# Mutating an antibody interface against BtrV

An isoleucine projects from a helix of BtrV, a putative anti-sigma factor antagonist from Bordetella bronchiseptica, into aromatic side chains from both chains of the starting antibody Fv.

BtrV sequence: MKLTMDKIDGMLIACLQGVVNSANAEQLEAELAAQVDKGERRVVLDLGRLDYISSAGLRVVLLVAKQLRQVQGELVLCELKPHVREVFEISGFLSIFPVANSREAAAAAFKTALPR

Starting Fv: VH: EVQLLESGGGLVQPGGSLRLSCAASGFTFSEYYMSWVRQAPGKGLEWVSSIYRSRNNTYYADSVKGRFTISRDNSKNTLYLQMNSLRAEDTAVYYCARFATRNKQPPSQSYVWGQGTTVTVSS VL: QAVLTQPASLSASPGASASLTCTLRSGIDVDVNFIYWYQQKPGSPPQYLLRYISLFEKQQGSGVPSRFSGSKDASANAGILLISGLQSEDEADYYCMIFDNLAFVFGGGTKLTVL

Computed backbone of the complex, before any changes:
């Protein structure tokens, strides 16, 4: 699993690559939580290079989204591959998280969705 | 207004086959994954199978793997369950169900069940 | 070991409250799983009541009275269906459900009797 980050127009773009499973989920959580702790409030999780996500990985996405909501931020997902999207849909998580087709669409979602 | 109507149940001998159908209306059928759930007489609910929008994404309970095949025809808004090598323990009411929501949909129509169709496997 | 465990029966008086539990197997965490609840009356298909995930969202079915609510007991790794102000029409079978490992799983159901 590889996580790269970039900051564009006040948004943190986190690009997640490879496989997320129980062996690396805690590291992923720690890296994302640290960004929220440093003050990031508008986070885009780009899953376009994600090949697989386990239940442990889904837990991380949920916990990070919770952390963001507690500080009036928001997590937007984008670029979901069909098989990854299926996991999110069946598990019920697509009803919770904003999902965009692209990073640009995710930016538009922040303009319409952010409370403050 | 979301409606699911199962058909194709009946009496069949062990080792036989049946094909169940579920006619869907009141929603964009092709955009939802669909499920079959069964309930044996006097027993609880048991998930049987699910199919996602893509025909390639099918999932089965261990009790039916290799014997049952879920499929869909999006042009007819119809879900199917092909049941082969039927056993006495497959006797149940079979329900068609929609268990997924699309993003931010109202909860009122999110988890819909049909009326069920009865399958009896008996000599 | 069963994935979801529900008590087979529960009795309570009209006007009282009932807590119906759905205990998840070790290794499945109540805090990160939606717990779905269904009511079934004799001769009828199940009907959706609500779902609950402990950190974010509960979502209630159309026409479900507000006296039905979801919660959890994290120390027991259990989802809870709370029914306050019990009425005679609440007498039914209640099933919990989760999505785990690409499969849906139901609990064995609880028969609620209102006496």
């Amino acid at each position: 699993m590889k996580l790269t980050m970039d900051k564009i127009d006040g948004m943190l773009i986190a690009c997640l690559q490879g496989v997320v499973n129980s062996a690396n989920a805690e590291q992923l959580e720690a890296e994302l939580a640290a960004q929220v702790d440093k003050g990031e409030r508008r986070v885009v999780l780009d899953l376009g290079r994600l090949d697989y996500i386990s239940s442990a990985g889904l837990r991380v996405v949920l916990l990070v989204a919770k952390q963001l909501r507690q500080v009036q931020g928001e997590l937007v997902l984008c670029e979901l591959k069909p098989h990854v999207r299926e996991v999110f849909e069946i598990s019920g998580f697509l009803s919770i998280f904003p999902v965009a087709n692209s990073r640009e669409a995710a930016a538009a979602a922040f303009k319409t969705a952010l409370p403050r | 207004e979301v409606q699911l109507l199962e058909s194709g149940g009946g009496l069949v001998q062990p080792g036989g086959s049946l094909r169940l159908s579920c006619a869907a209306s009141g929603f964009t059928f092709s955009e939802y994954y669909m499920s079959w759930v069964r309930q044996a007489p006097g027993k609880g609910l048991e998930w049987v199978s699910s199919i996602y929008r893509s025909r390639n994404n099918t999932y089965y309970a261990d009790s039916v793997k290799g014997r049952f095949t879920i499929s869909r025809d999006n042009s007819k808004n119809t879900l199917y369950l092909q049941m082969n090598s039927l056993r006495a323990e497959d006797t149940a009411v079979y329900y068609c169900a929609r268990f997924a929501t699309r993003n931010k949909q109202p909860p009122s129509q999110s988890y819909v069940w049909g009326q069920g169709t009865t399958v009896t496997v008996s000599s | 070991q069963a994935v979801l465990t529900q008590p087979a029966s529960l009795s309570a008086s009209p006007g009282a409250s009932a807590s119906l539990t759905c205990t998840l197997r070790s290794g499945i965490d109540v805090d990160v799983n939606f717990i779905y609840w269904y009511q079934q009356k004799p001769g009828s298909p199940p009907q959706y009541l609500l779902r609950y995930i402990s950190l974010f969202e509960k979502q209630q079915g159309s026409g479900v009275p507000s006296r039905f609510s979801g919660s959890k007991d994290a120390s027991a790794n259990a989802g809870i269906l709370l029914i306050s102000g019990l009425q005679s029409e609440d007498e039914a079978d209640y099933y919990c459900m989760i999505f785990d490992n690409l499969a849906f799983v139901f609990g064995g159901g609880t028969k609620l009797t209102v006496l």

This residue is Ile90. The heavy chain (HC) also meets the nearby Glu86 and Glu89, while the light chain (LC) covers Arg59 and the hydrophobic Leu62, Phe93 and Ile96. Antibody residues always carry HC or LC and are numbered sequentially along each chain; unprefixed residues belong to BtrV. All structures and outcomes here are model predictions, not experimental measurements.

## Variant 1

The first variant is HC Y59K + LC D29Y + LC R51Q. Originally, HC Tyr59 has no stable contact, LC Asp29 grazes Arg59, and LC Arg51 hydrogen-bonds to Ser95. Predicted binding is weaker than for the starting design. LC Tyr29 lies against Ser55, Ala56 and Arg59, but the Ser95 bond disappears and the pose shifts. LC Phe34 leaves Phe93 and Ile96, a hydrophobic loss that may outweigh the gains.

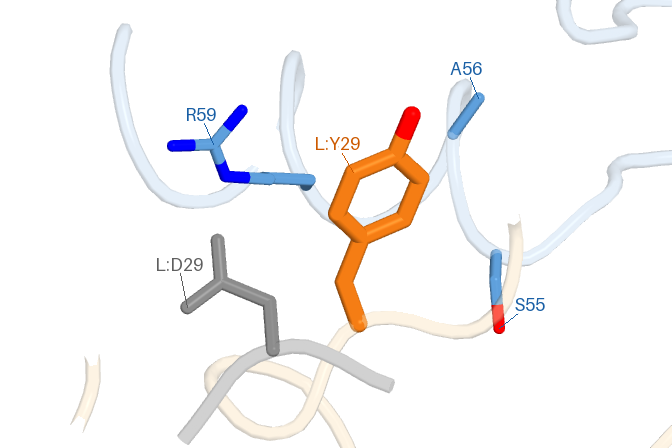
LC D29Y beside Ser55, Ala56 and Arg59, with the old side chain gray, the new one orange and BtrV residues blue. Each close-up shows one of several predicted models, with close polar atoms joined by dashes; the text follows the consensus of the predictions, so the two can differ.

## Variant 2

HC R53N + HC N103V + LC F99R replaces, respectively, a salt bridge to Glu89, marginal contact with Leu94 and Ser95, and a ring against Ile90 and Ser91. The result is far inferior by the score. No reliable pose emerges, but removing an ion pair while putting charge beside Ile90 is plausibly costly.

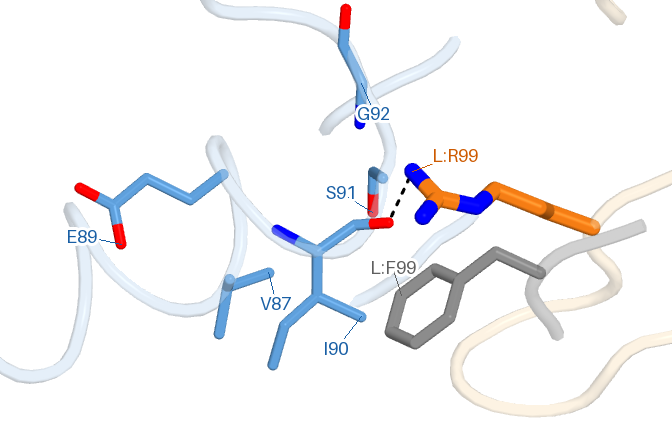
LC F99R near Val87, Ile90 and Ser91.

## Variant 3

HC Y33I + HC Y52G + LC F34E removes aromatic rings. HC Tyr33 touches Ile90, HC Tyr52 touches Glu86, and LC Phe34 covers Gly92, Phe93 and Ile96. Predicted binding is much weaker. The complex is uncertain, although lost packing and a carboxylate facing nonpolar surface are likely burdens.

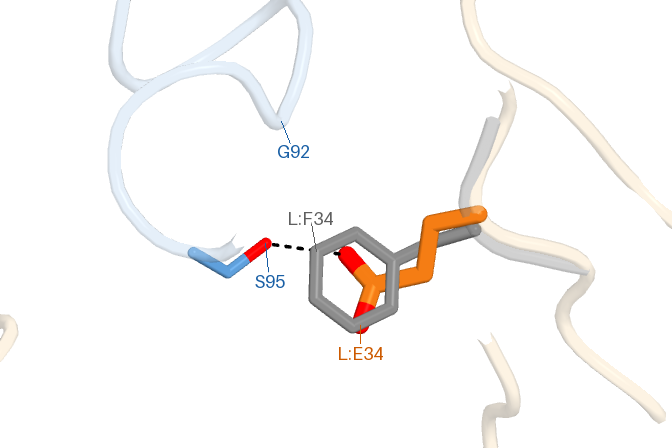
LC F34E near Gly92 and Ser95, with the old binder superimposed on the new pose.

## Variant 4

In LC D31I + LC V32D, the outgoing aspartate skims Leu62 and the valine rests against Arg59 and Leu62. By the score, this variant is inferior to the starting design. Its contacts cannot be assigned confidently; LC Asp32 may pay to shed water beside Leu62.

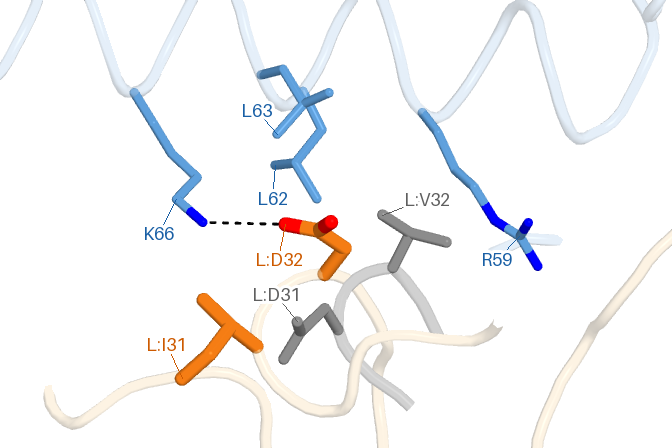
LC D31I + LC V32D near Arg59, Leu62, Leu63 and Lys66.

## Variant 5

LC R51Q + LC F99Q substitutes glutamine for the arginine bonded to Ser95 and the ring against Ile90 and Ser91. Predicted binding becomes far weaker, with no dependable pose. Glutamine may lack the reach of the first residue and the hydrophobic surface of the second.

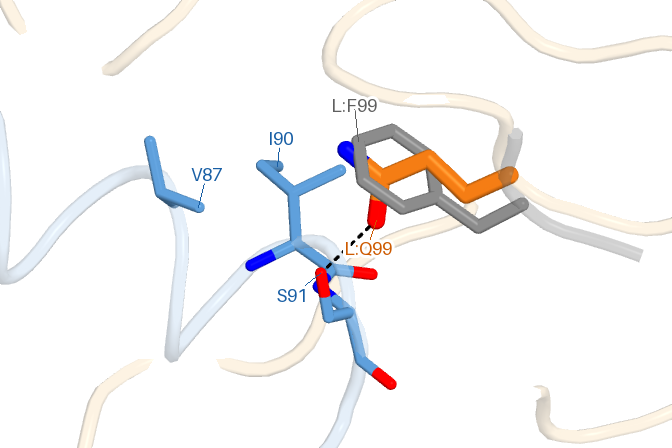
LC F99Q beside Val87, Ile90 and Ser91.

## Variant 6

LC V32L + LC F56S enlarges the valine against Arg59 and Leu62 and removes a ring touching Leu62, Lys66, Arg69 and Ile96. Predicted binding is far stronger, making this the best design so far.

LC Leu32 keeps the valine's partners and reaches Leu63, whereas LC Ser56 makes no lasting contact. Elsewhere, LC Phe99 meets Leu58, HC Tyr52 meets His83, and LC Tyr36 hydrogen-bonds to the Ser91 backbone. Leucine probably fits the hydrophobic helix face better, but removing the ring may also let the Fv settle; neither mutation is tested alone.

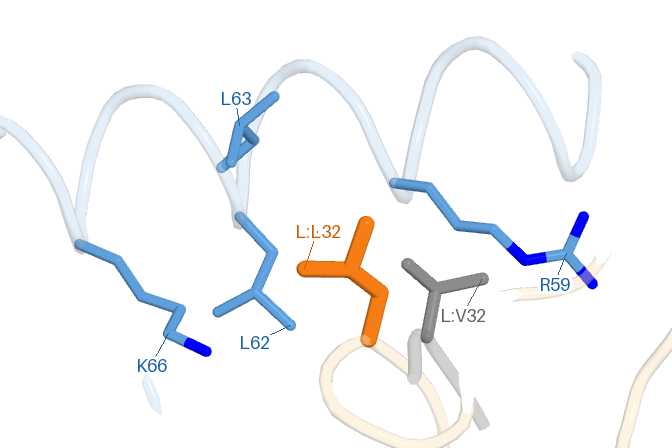
LC V32L beside Arg59, Leu62, Leu63 and Lys66.

## Variant 7

HC R55G + LC L32D + LC F99I alters an arginine without steady contacts, the newly installed leucine, and the ring against Leu58, Ile90 and Ser91. The combination is far inferior to variant 6 by the score. No pose is trustworthy, as in variant 4, suggesting that aspartate at LC position 32 suits Leu62 and Leu63 poorly despite the nearby Arg59.

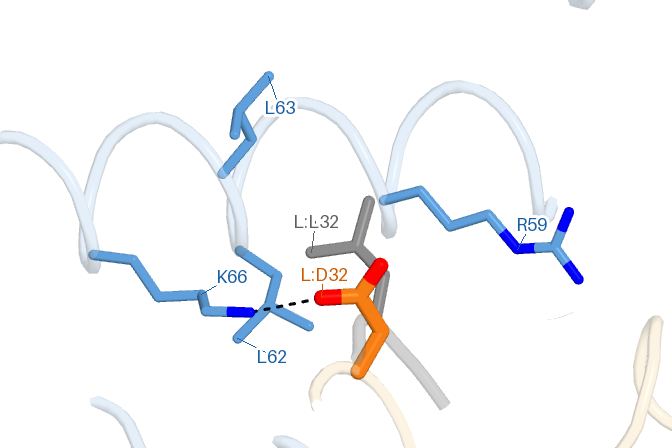
LC L32D near Arg59, Leu62 and Leu63.

## Variant 8

HC S54R + HC T101K + LC D31E changes peripheral residues: HC Ser54 grazes Glu86, HC Thr101 grazes Glu89, and LC Asp31 skims Leu62 and Lys66. Much weaker predicted binding follows. HC Arg54 touches Pro82 and forms a salt bridge with Glu86, but HC Arg53 loses its bridge to Glu89. HC Lys101 finds no stable partner, and LC Glu31 stays marginal. The added positive charge may disturb existing pairings.

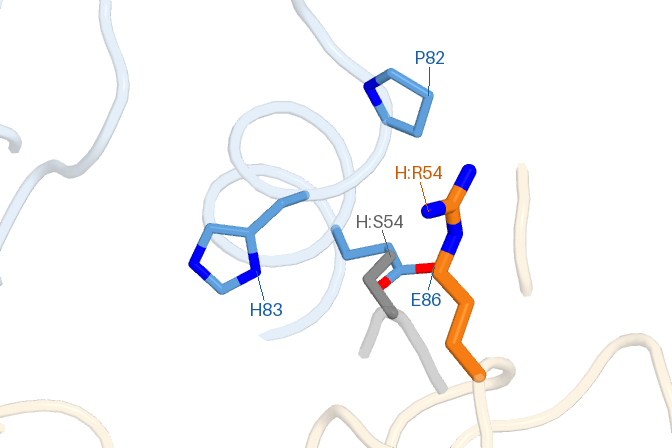
HC S54R beside Pro82, His83 and Glu86.

## Variant 9

Next comes LC N33D + LC F99I + LC D100L. Beforehand, LC Asn33 brushes Arg59, LC Phe99 contacts Leu58, Ile90 and Ser91, and LC Asp100 forms a salt bridge with Arg59. Predicted binding is essentially unchanged, and variant 6 is retained. LC Asp33 now pairs with Arg59, LC Leu100 makes only glancing contacts, and LC Ile99 keeps Ile90. One salt bridge apparently substitutes for another.

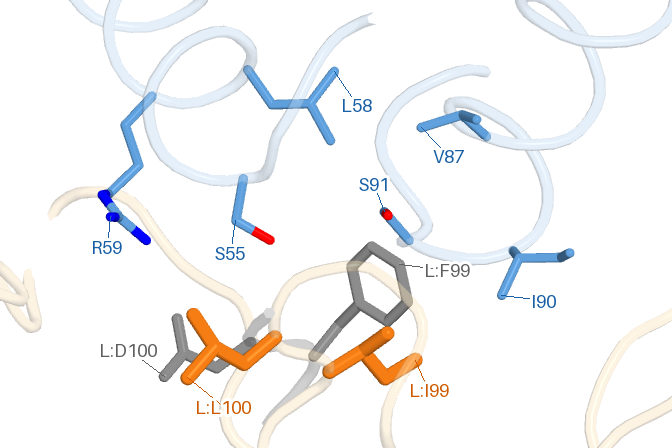
LC F99I + LC D100L near Ser55, Arg59 and Ile90.

## Variant 10

In HC R53K + HC R55G + LC F99I, the outgoing HC Arg53 pairs with Glu86 and Glu89, HC Arg55 lacks a steady partner, and LC Phe99 touches Leu58, Ile90 and Ser91. The score marks this variant as inferior. HC Lys53 pairs only with Glu89, LC Ile99 misses Leu58, and HC Tyr52 leaves Ile90. Lysine may organize this region less well than arginine's broad guanidinium group, although the other mutations could contribute.

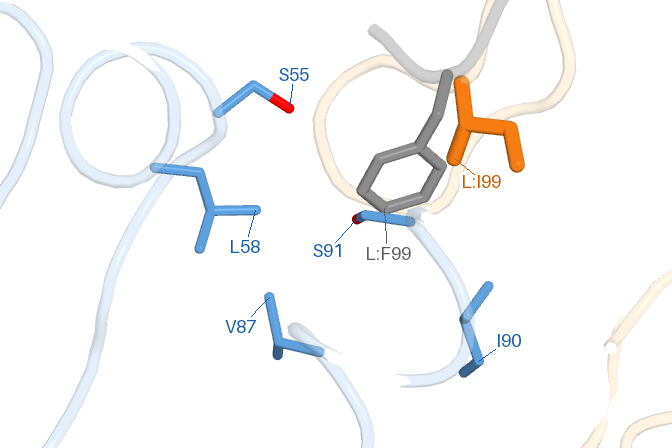
LC F99I near Leu58, Ile90 and Ser91.

## Variant 11

HC Y52F + HC R53Y + LC E57Y introduces aromatic residues in both chains. HC Tyr52 initially touches His83, Glu86 and Ile90, HC Arg53 pairs with both glutamates, and LC Glu57 bonds to Ser95 and touches Ile96. Predicted binding is far weaker.

HC Phe52 retains only Glu86, HC Tyr53 hydrogen-bonds to Glu89, and LC Tyr57 engages Arg69 and Ile96. A neutral hydrogen bond probably cannot replace the lost salt bridges, and LC Leu32 also slips off Leu63.

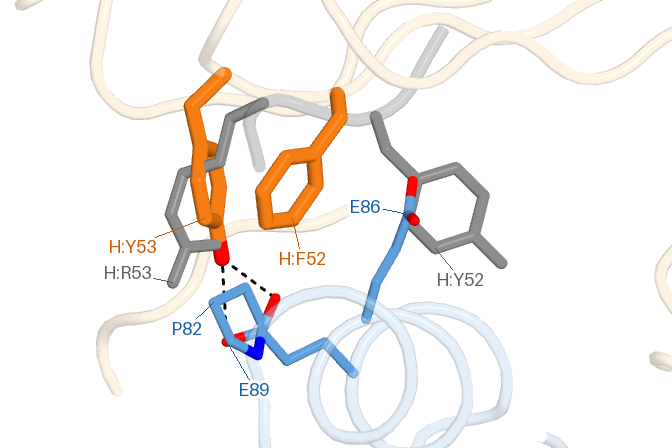
HC Y52F + HC R53Y near Pro82, Glu86 and Glu89, with the old binder superimposed on the new pose.

## Variant 12

HC T101V + LC N33D + LC F99I replaces the threonine grazing Glu89, the asparagine grazing Arg59, and the ring against Leu58, Ile90 and Ser91. Superior to variant 6 by the score, it becomes the best design so far.

LC Asp33 forms a salt bridge with Arg59, LC Ile99 and LC Leu102 contact Ile90, and LC Asn101 bonds to the Ser55 backbone. HC Val101 still only brushes Glu89. Unlike variant 9, this design keeps LC Asp100, so having both aspartates near Arg59 is a likely advantage, though the valine's effect cannot be separated.

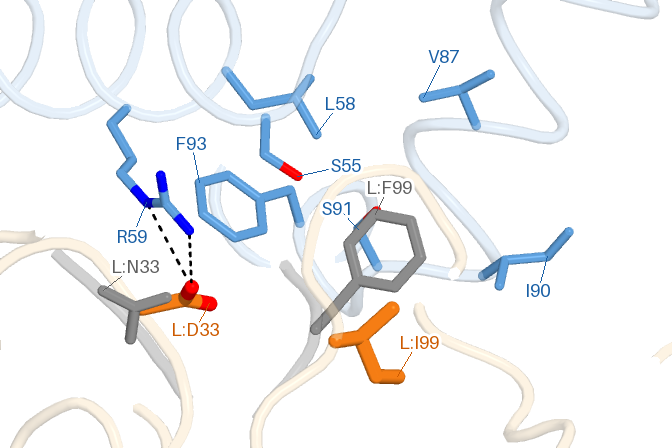
LC N33D + LC F99I near Arg59, Ile90 and Phe93.

## Variant 13

HC R102G + LC N101D changes an arginine now lacking stable contacts and an asparagine hydrogen-bonded to Ser55. The score is comparable to that of variant 12, and the pair is not adopted. LC Asp101 preserves the Ser55 bonding, while HC Gly102 skims Glu89. Little seems to be lost, and new contacts elsewhere bring no evident benefit.

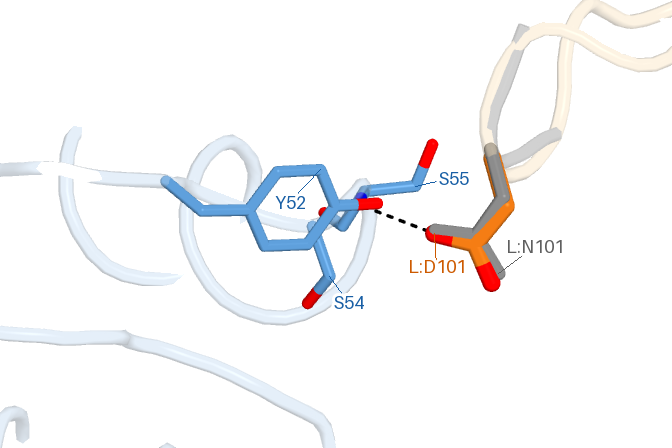
LC N101D beside BtrV Tyr52, Ser54 and Ser55.

## Variant 14

LC F34L + LC S56Y shrinks the residue covering Gly92, Phe93 and Ile96 and enlarges a serine with no regular partner. Here predicted binding is weaker. LC Leu34 reaches only Gly92, and LC Tyr56 scarcely meets Arg69. This patch appears to need the breadth of a ring as well as hydrophobicity.

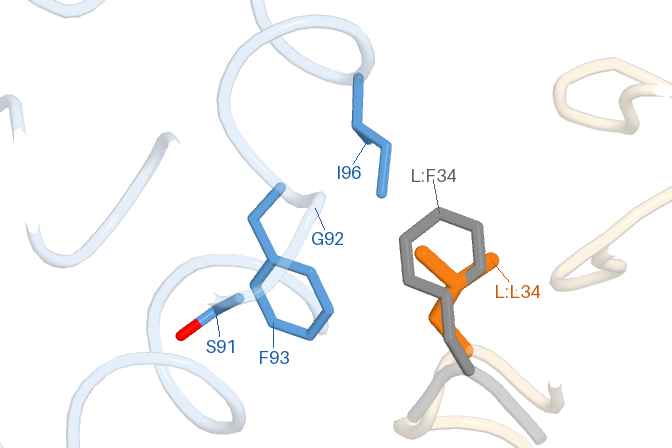
LC F34L near Gly92, Phe93 and Ile96.

## Variant 15

HC Y33L + HC N57S + HC R102G replaces a tyrosine that touches Ile90 and bonds to Glu89, an asparagine bonded to Glu86, and the unengaged arginine. Predicted binding is slightly stronger than for variant 12, and the mutations are kept. HC Leu33 maintains the Ile90 contact and HC Ser57 the Glu86 bond. HC Tyr59 now bonds to Glu86 and, with LC Phe104, closes against Ile90. Smaller side chains may give these neighbours room.

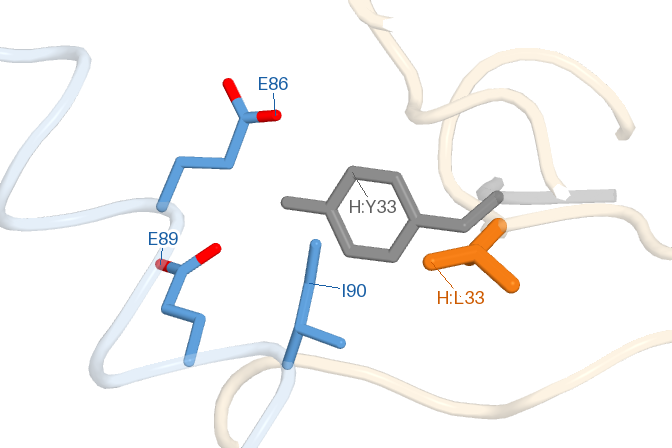
HC Y33L beside Glu86, Glu89 and Ile90.

## What the predictions favor

Variant 15 is the best design overall, with a confidently modelled interface and far stronger predicted binding than the start. It carries HC Y33L + N57S + T101V + R102G and LC V32L + N33D + F56S + F99I.

Final Fv: VH: EVQLLESGGGLVQPGGSLRLSCAASGFTFSEYLMSWVRQAPGKGLEWVSSIYRSRNSTYYADSVKGRFTISRDNSKNTLYLQMNSLRAEDTAVYYCARFAVGNKQPPSQSYVWGQGTTVTVSS VL: QAVLTQPASLSASPGASASLTCTLRSGIDVDLDFIYWYQQKPGSPPQYLLRYISLSEKQQGSGVPSRFSGSKDASANAGILLISGLQSEDEADYYCMIIDNLAFVFGGGTKLTVL

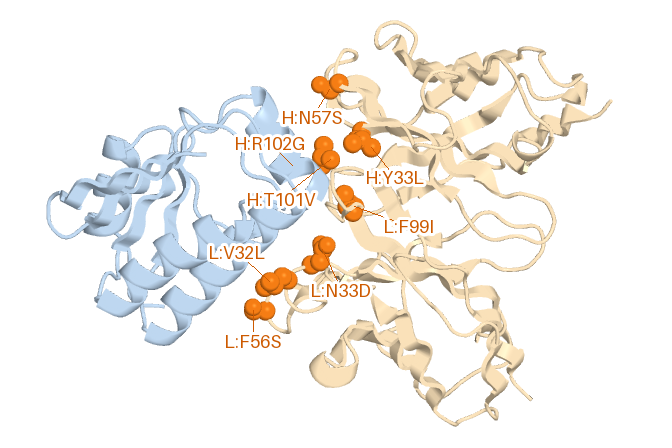
The final complex, with BtrV pale blue, the Fv pale orange and side chains that differ from the start as orange spheres.

The predictions favor a hydrophobic enclosure for Ile90, formed by HC Leu33, HC Tyr52, HC Tyr59, HC Val101, LC Ile99, LC Leu102 and LC Phe104. Aliphatic side chains suffice at HC position 33 and LC position 99. Nearby, they favor LC Leu32 against Leu62 and Leu63, and the ring of LC Phe34 over Gly92 and Phe93.

Around this core, they favor matched polar partners: LC Asp33 and LC Asp100 for Arg59, HC Arg53 for Glu89, and hydrogen bonds from HC Ser57 and HC Tyr59 to Glu86 and from LC Asn101 to Ser55.

Because mutations come in groups, individual preferences remain inferences. With that limit, the predictions argue against acidic residues at LC positions 32 and 34, polar or charged residues at LC position 99, replacing HC Arg53, and adding positive charge that displaces an existing salt bridge.